Predicted effects of substitutions in a nanobody directed against HPr

The starting design was a nanobody (VHH) modelled against the bacterial phosphocarrier protein HPr, where it lay across a largely helical surface and the adjoining loop and strand. All structures and binding effects described here were computed, and none was measured experimentally.

Target sequence: MIERELTVTNQLGLHARATARLVQLLSGYGCSATLAAKGREVNAKSIMGVMLLAAGRGTKVLLRVDGEDEQACADAVAALFERGFDENP

Starting nanobody: QVQLVESGGGMVQPGGSLRLSCAASGFISDDDELSWVRRAPGKGPEWVSTIRERGGFTDYADSVKGRFTISRDNAKNTLYLQMNSLKPEDTALYYCAKGVLGGDDITIYWGQGTQVTVSS

Structure prediction before any mutation:
């Protein structure tokens, strides 16, 4: 199990397009994945879960992943956050 | 064009059970994400449960794990939520939602909700 703190840096935050990219990325991994912020914890593989987290720009989220591919999964998600979900120029 | 209609809500005593249904107009694909979301009085929406057939995905909020069961009947285009061991804190307006992932964006369709009241 890996825990990693990530920051939402794109202007719109974990809105529809960013959520789509996160959920699509995670669909390629077998590990479980959760995101926690604002006193809530949601399944990071769920469209509705992530949308309801309502994590805006500047929000710190805690990623938890657990499974055989947990390291690759955590690294990929962290990279996606660092790229701002490929939304910001 | 997509309409979702919830039913099965009502008043029940603590410890009781209810089964909610959500009838969808149109086809529900294996890739569609079907969810139950609830809104308690004076609170924002709270995710309850999600099911998606592709990838065998089923999950629940911690507050309902072991008590609620989500299921779907593809032939009937219907989503269900079996709610057991109901508590007063489960009182809420329960919504059915369909999430469709279209390339790099999301469309969410919502029902109008069915009221569940758990009270002595």
């Amino acid at each position: 199990m890996i825990e990693r703190e990530l920051t939402v840096t794109n202007q719109l935050g974990l809105h529809a397009r960013a959520t789509a990219r996160l959920v699509q990325l995670l669909s390629g991994y077998g590990c479980s994945a959760t995101l926690a912020a604002k006193g809530r914890e949601v399944n990071a593989k769920s469209i509705m879960g992530v949308m309801l987290l309502a994590a805006g720009r500047g929000t710190k989220v805690l990623l938890r992943v657990d499974g055989e591919d947990e390291q690759a999964c955590a690294d990929a998600v962290a990279a996606l956050f660092e790229r701002g979900f490929d939304e910001n120029p | 064009q997509v309409q979702l209609v919830e039913s099965g809500g009502g008043m029940v005593q603590p410890g009781g059970s209810l089964r909610l249904s959500c009838a969808a107009s149109g086809f529900i694909s294996d890739d569609d994400e079907l969810s139950w979301v609830r809104r308690a009085p004076g609170k924002g929406p709270e995710w309850v449960s999600t099911i998606r057939e592709r990838g065998g995905f089923t999950d629940y909020a911690d507050s309902v794990k072991g008590r609620f069961t989500i299921s779907r009947d593809n032939a009937k285009n219907t989503l269900y939520l079996q709610m057991n061991s109901l508590k007063p804190e489960d009182t809420a307006l329960y919504y059915c939602a369909k999430g469709v992932l279209g390339g790099d964006d999301i469309t969410i369709y919502w029902g109008q909700g069915t009221q569940v009241t758990v009270s002595s």

Numbering is sequential along each chain and follows no antibody scheme. Residues belong to the binder unless assigned to the target, HPr.

E33 in CDR1 hydrogen-bonded to target S46 and to the backbone of target I47 and M48. S35, V37, I108 and W110 surrounded target M48, while CDR2 lay along target N43, K45 and S46. In CDR3, L101 and I106 covered target A20, and D104 formed salt bridges with target R17 and R21. This design was the first reference, meaning the best design so far, from which each mutant was made and against which it was judged.

Carrying S35R/F57Y, the binder was predicted to bind HPr less readily. R35 added a hydrogen bond to target S46, but Y57 in CDR2 lost contact with target K45. The pose shifted, taking V37 off target M48 and L52 and breaking the hydrogen bond from D59 to target N43. The effects of the two edits could not be separated, and neither was kept.

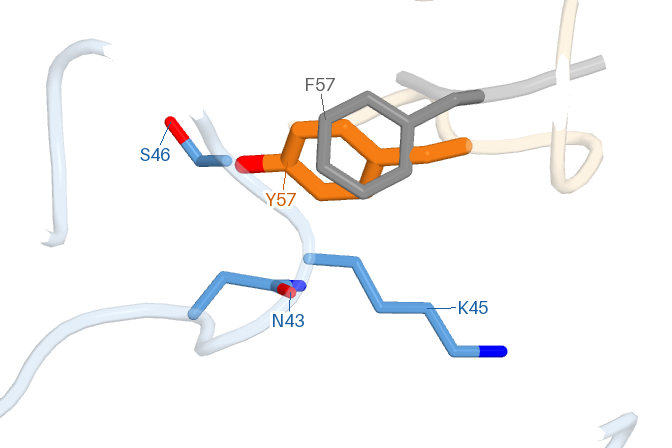
F57Y beside target N43, K45 and S46, with the old side chain gray, the new one orange and target residues blue. These views use one predicted model apiece and draw its polar contacts as dashes; a bond that most other predictions lack is treated as absent in the text.

Once D104E was introduced, the modelled interaction persisted essentially unaltered. The longer CDR3 acid kept the salt bridge to target R21 but lost target R17, while framework W47 gained contact with target G49. Pairing with target R17 therefore seemed dispensable. The reference stood.

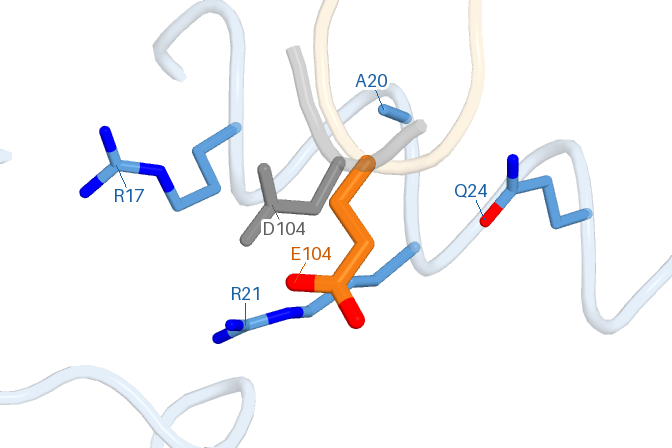
D104E with target R17, A20, R21 and Q24.

The binder was altered by G55R, and its predicted grip tightened. The CDR2 glycine had made no steady contact, and the arginine only grazed target S27. Elsewhere, W47 settled against target N43 and G49 and T50 against target S46, while F57 left target N43. The benefit may thus have been indirect. This mutant became the reference.

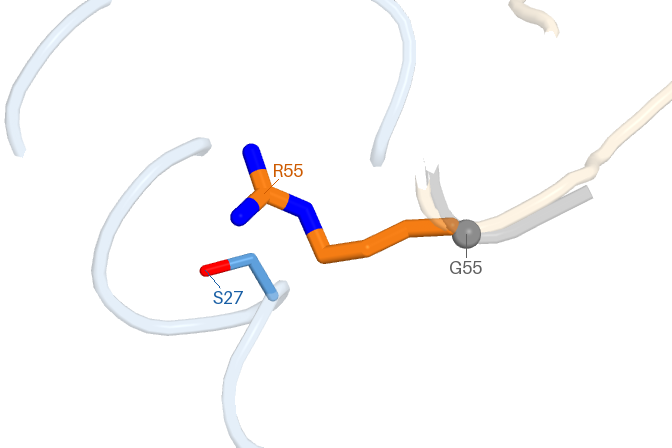
G55R near target S27.

With D105R, the binder was expected to bind about as before. This CDR3 aspartate had brushed target A16, R17 and A20, and the arginine brushed only target A20. I108 lost contact with target M51. Tolerance of a charge reversal suggested a peripheral position, and the edit was not retained.

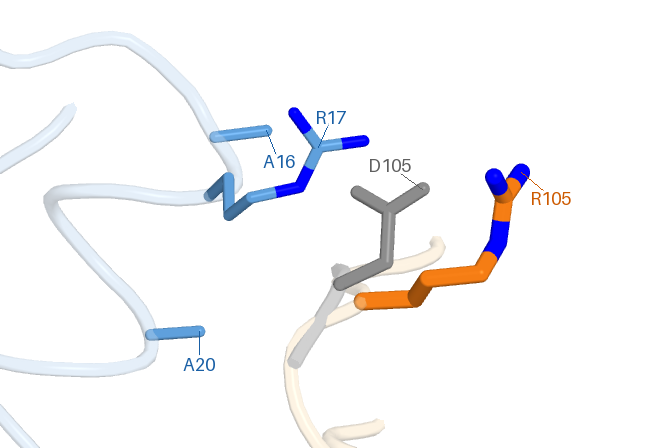
D105R with target A16, R17 and A20.

After G103T was introduced, the computed interaction stayed much the same. This CDR3 residue hydrogen-bonded to target Q24 through its backbone, which threonine could do as well as glycine. G102 gained a similar bond, while W47 left target N43 and I108 left target M51. The reference was unchanged.

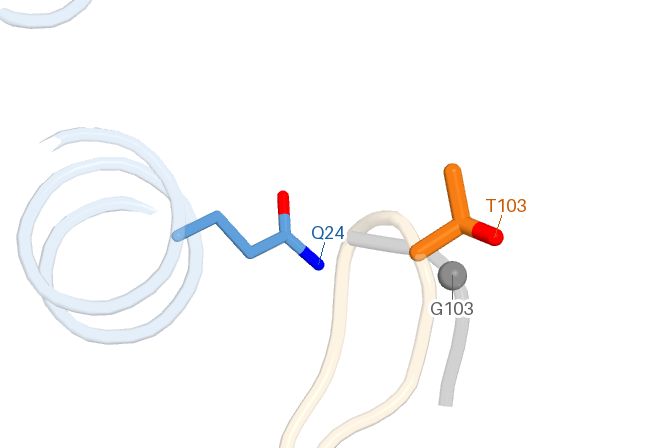
G103T beside target Q24.

The binder was again altered by D104E, now alongside G55R, and its predicted grip remained about as it was. The glutamate only skimmed target R17 and A20, giving up the salt bridges to target R17 and R21. Such pairs may contribute little where water competes for the charges. D104 stayed.

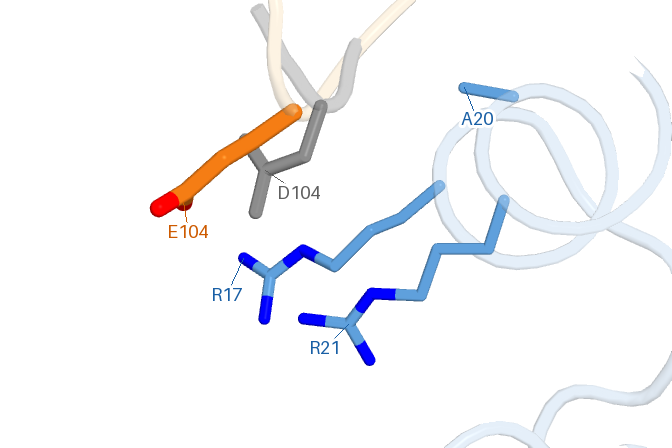
D104E with target R17, A20 and R21.

Bearing E33S, the binder was predicted to bind far less readily. It could not be placed reliably on HPr, so no new contacts could be read. Serine is uncharged and probably too short to replace a carboxylate that had reached target S46 and the backbone amides of target I47 and M48. The edit was rejected.

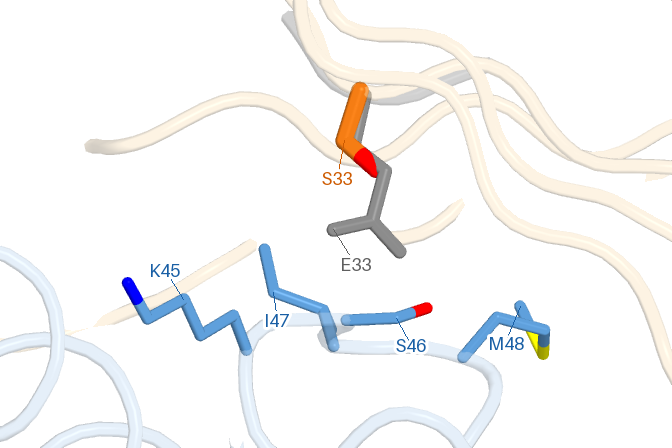
E33S laid onto the reference pose, with target K45, S46, I47 and M48.

Once I106V was introduced, the modelled interaction hardly changed. Valine lost target T19 but still rested on target A16, A20 and I47. A slightly smaller aliphatic side chain apparently sufficed for this CDR3 position, although the reference kept isoleucine.

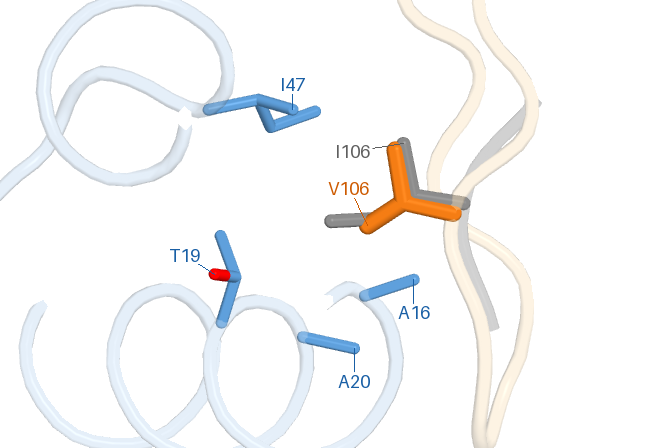
I106V among target A16, T19, A20 and I47.

The binder was altered by I108Y, which loosened its predicted grip. The CDR3 tyrosine retained target M48 and M51 and added both packing and a hydrogen bond to the backbone at target I47. These contacts did not explain the decline, though a bulky polar ring may have suited the methionines less well. I108 was kept.

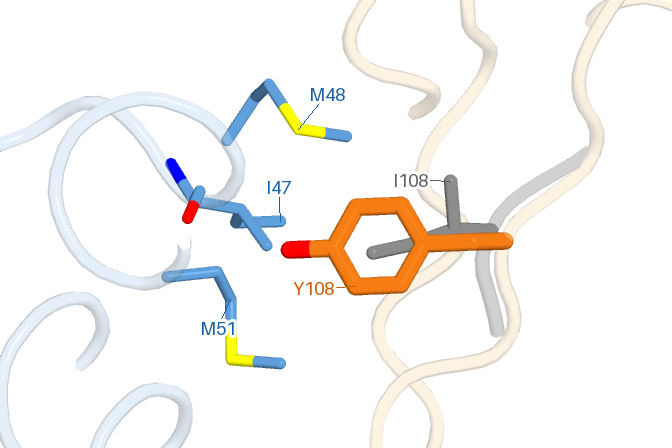
I108Y with target I47, M48 and M51.

With L101H, the binder was expected to bind less readily. Leucine had lain against target A20 and Q24, whereas histidine held only target A20, hydrogen-bonding to its backbone. G103 lost its bond to target Q24, and D104 its packing against target R17. The polar ring seemed a poor substitute for leucine's nonpolar surface and was discarded.

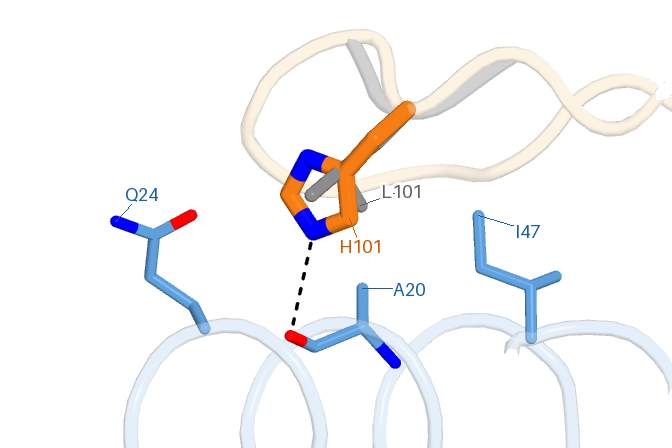
L101H with target A20, Q24 and I47.

When D105T was introduced, the computed interaction persisted at about the same strength. Threonine, like aspartate, made only glancing contact with target A16, R17 and A20, again suggesting a permissive position. R52 bonded to the backbone of target K45 and F57 regained target N43, without evident benefit. The reference stood.

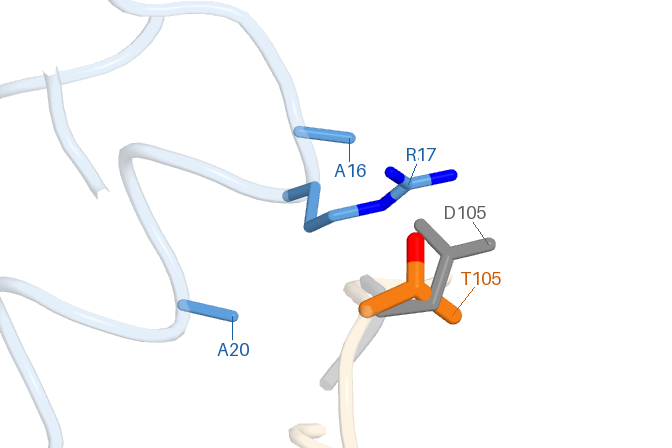
D105T beside target A16, R17 and A20.

The binder was altered by G99V/G102R in CDR3, and its predicted grip was thereby tightened. G99 had scarcely reached target I47, whereas valine packed against target I47 and M48. Position 102 made no steady contact before or after. Among other changes, L101 gained target I47 and I108 lost target M51. Added hydrophobic packing was a plausible cause, but neither edit was tested alone. Both entered the reference.

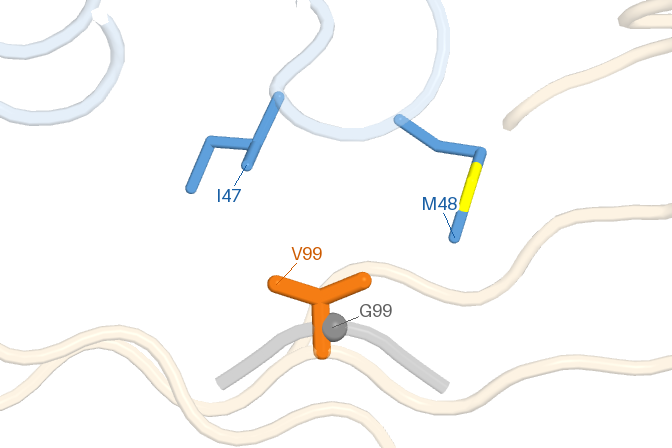
G99V with target I47 and M48.

Carrying I106W, the binder was predicted to bind far less readily. Isoleucine had rested on target A16, T19, A20 and I47. Tryptophan lost target T19 and A20, although it reached target M51 and hydrogen-bonded to the backbone of target A16. Since the smaller valine had been tolerated, the ring was probably too bulky to sit well against this helical surface. The edit was dropped.

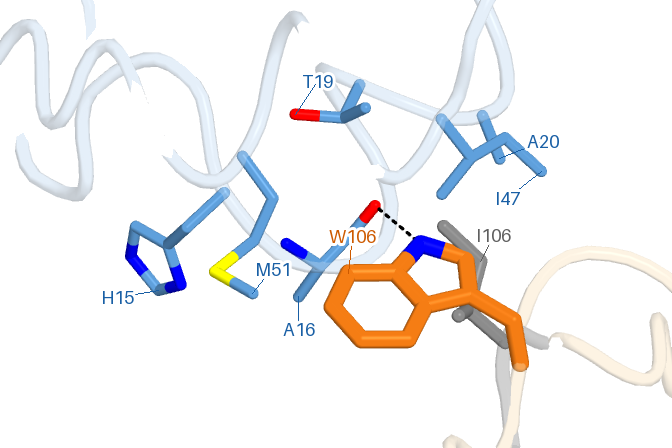
I106W among target H15, A16, T19, A20, I47 and M51.

Once V99L/L101T was introduced, the modelled interaction weakened. L99 preserved the contacts with target I47 and M48, but T101 lost target A20 and Q24 and only grazed target I47. The bond from G103 to target Q24 also disappeared. The resemblance to L101H pointed to position 101, although a cost from V99L could not be excluded. Neither edit was kept.

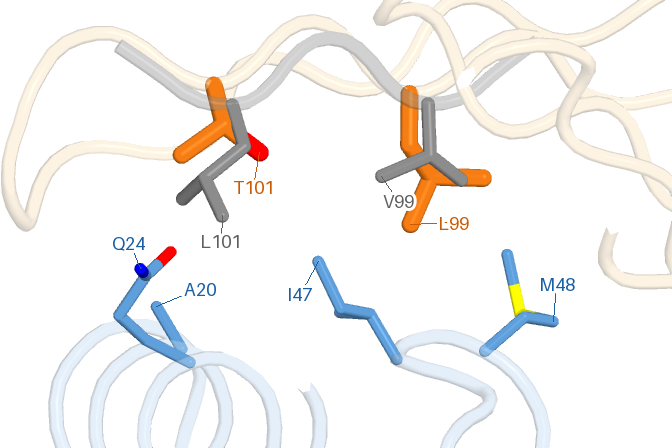
V99L/L101T with target A20, Q24, I47 and M48.

The binder was altered by D59Y in CDR2, and its predicted grip was largely kept as it was. Tyrosine gave up the hydrogen bond to target N43 and lay against target N43 and K45, while F57 lost target N43, K45 and S46. One ring appeared to take over from the other, and the edit was not carried forward.

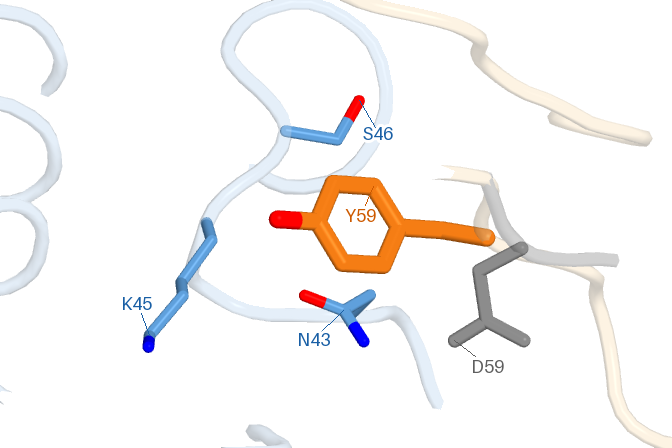
D59Y beside target N43, K45 and S46.

With F57L, the binder was expected to bind more readily. Leucine kept target K45 and S46 but not target N43, and R52 lost its bond to the backbone of target K45. The contacts alone did not account for the gain, though a smaller side chain may have fitted this target loop more easily. This mutant became the reference.

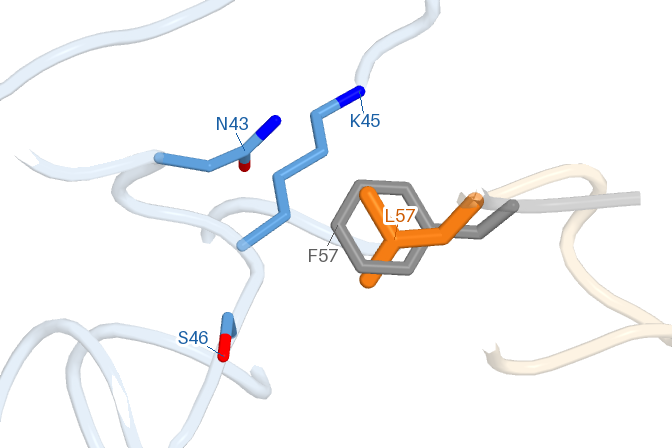
F57L with target N43, K45 and S46.

After T58I was introduced, the computed interaction remained much as before. Neither side chain at this CDR2 position made steady contact with HPr, which probably explained the indifference. R52 recovered its bond to the backbone of target K45, but the reference was unchanged.

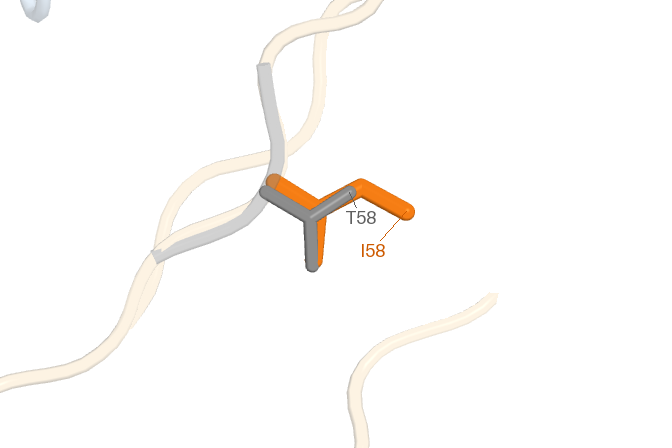
T58I, with no target residue close enough to be drawn.

The binder was altered by I106L, which left its predicted grip about the same. Isoleucine in this reference touched target A16, A20, I47 and M51, and leucine kept only target A16 and I47. As with valine, a similar aliphatic shape seemed adequate. I106 stayed.

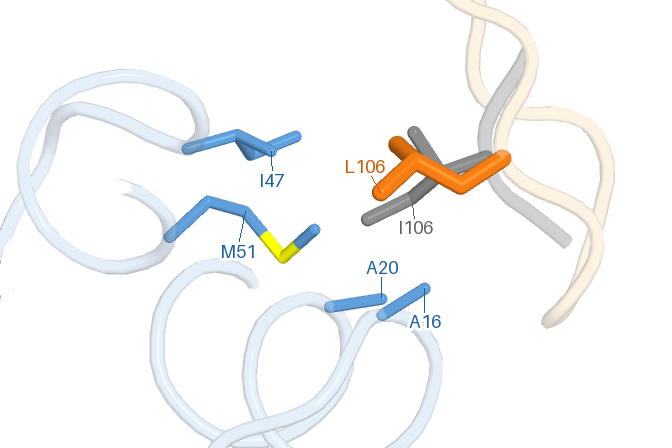
I106L among target A16, A20, I47 and M51.

Bearing S35L/I106L, the binder was predicted to bind far less readily. No reliable binding geometry emerged. Because I106L alone had been tolerated, the loss was attributable to S35L or to the combination. Leucine may have crowded target M48, against which the small serine had rested. The pair was rejected.

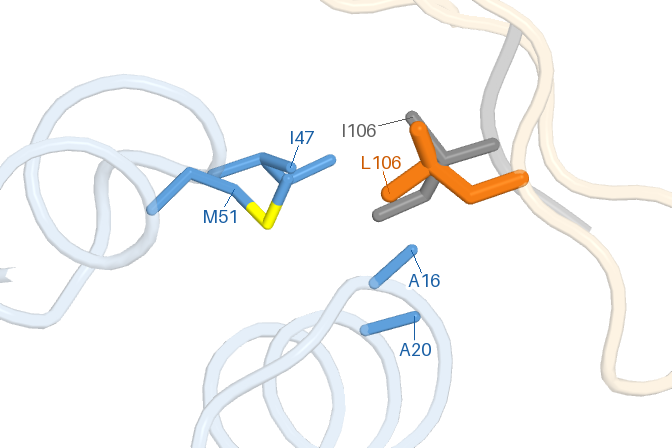
I106L from the S35L/I106L mutant, with target A16, A20, I47 and M51.

The best design overall carried G55R/F57L/G99V/G102R. It was predicted to bind far better than the starting design, and its interface was modelled with moderate confidence.

Final nanobody: QVQLVESGGGMVQPGGSLRLSCAASGFISDDDELSWVRRAPGKGPEWVSTIRERRGLTDYADSVKGRFTISRDNAKNTLYLQMNSLKPEDTALYYCAKVVLRGDDITIYWGQGTQVTVSS

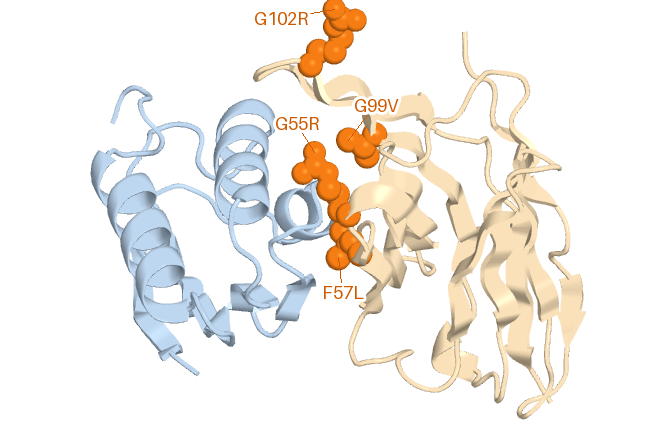
The final complex, with HPr pale blue, the binder pale orange and side chains that differ from the start as orange spheres.

Taken together, the predictions favored a binder that combined a polar anchor with aliphatic cover over target A20, I47 and M48. The anchor was glutamate at position 33, reaching target S46 and the neighboring backbone. The cover came from leucine at 101, isoleucine at 108 and a medium-sized aliphatic residue at 106, with framework V37, W47 and W110 gathered around target M48. Valine at 99 was favored together with arginine at 102, as were arginine at 55 and leucine at 57 individually. Positions 58, 59 and 103 to 105 tolerated the substitutions tried but gained nothing from them. The predictions disfavored serine at 33, polar residues at 101, large aromatic rings at 106 or 108 and, judging from paired edits alone, bulky side chains at 35.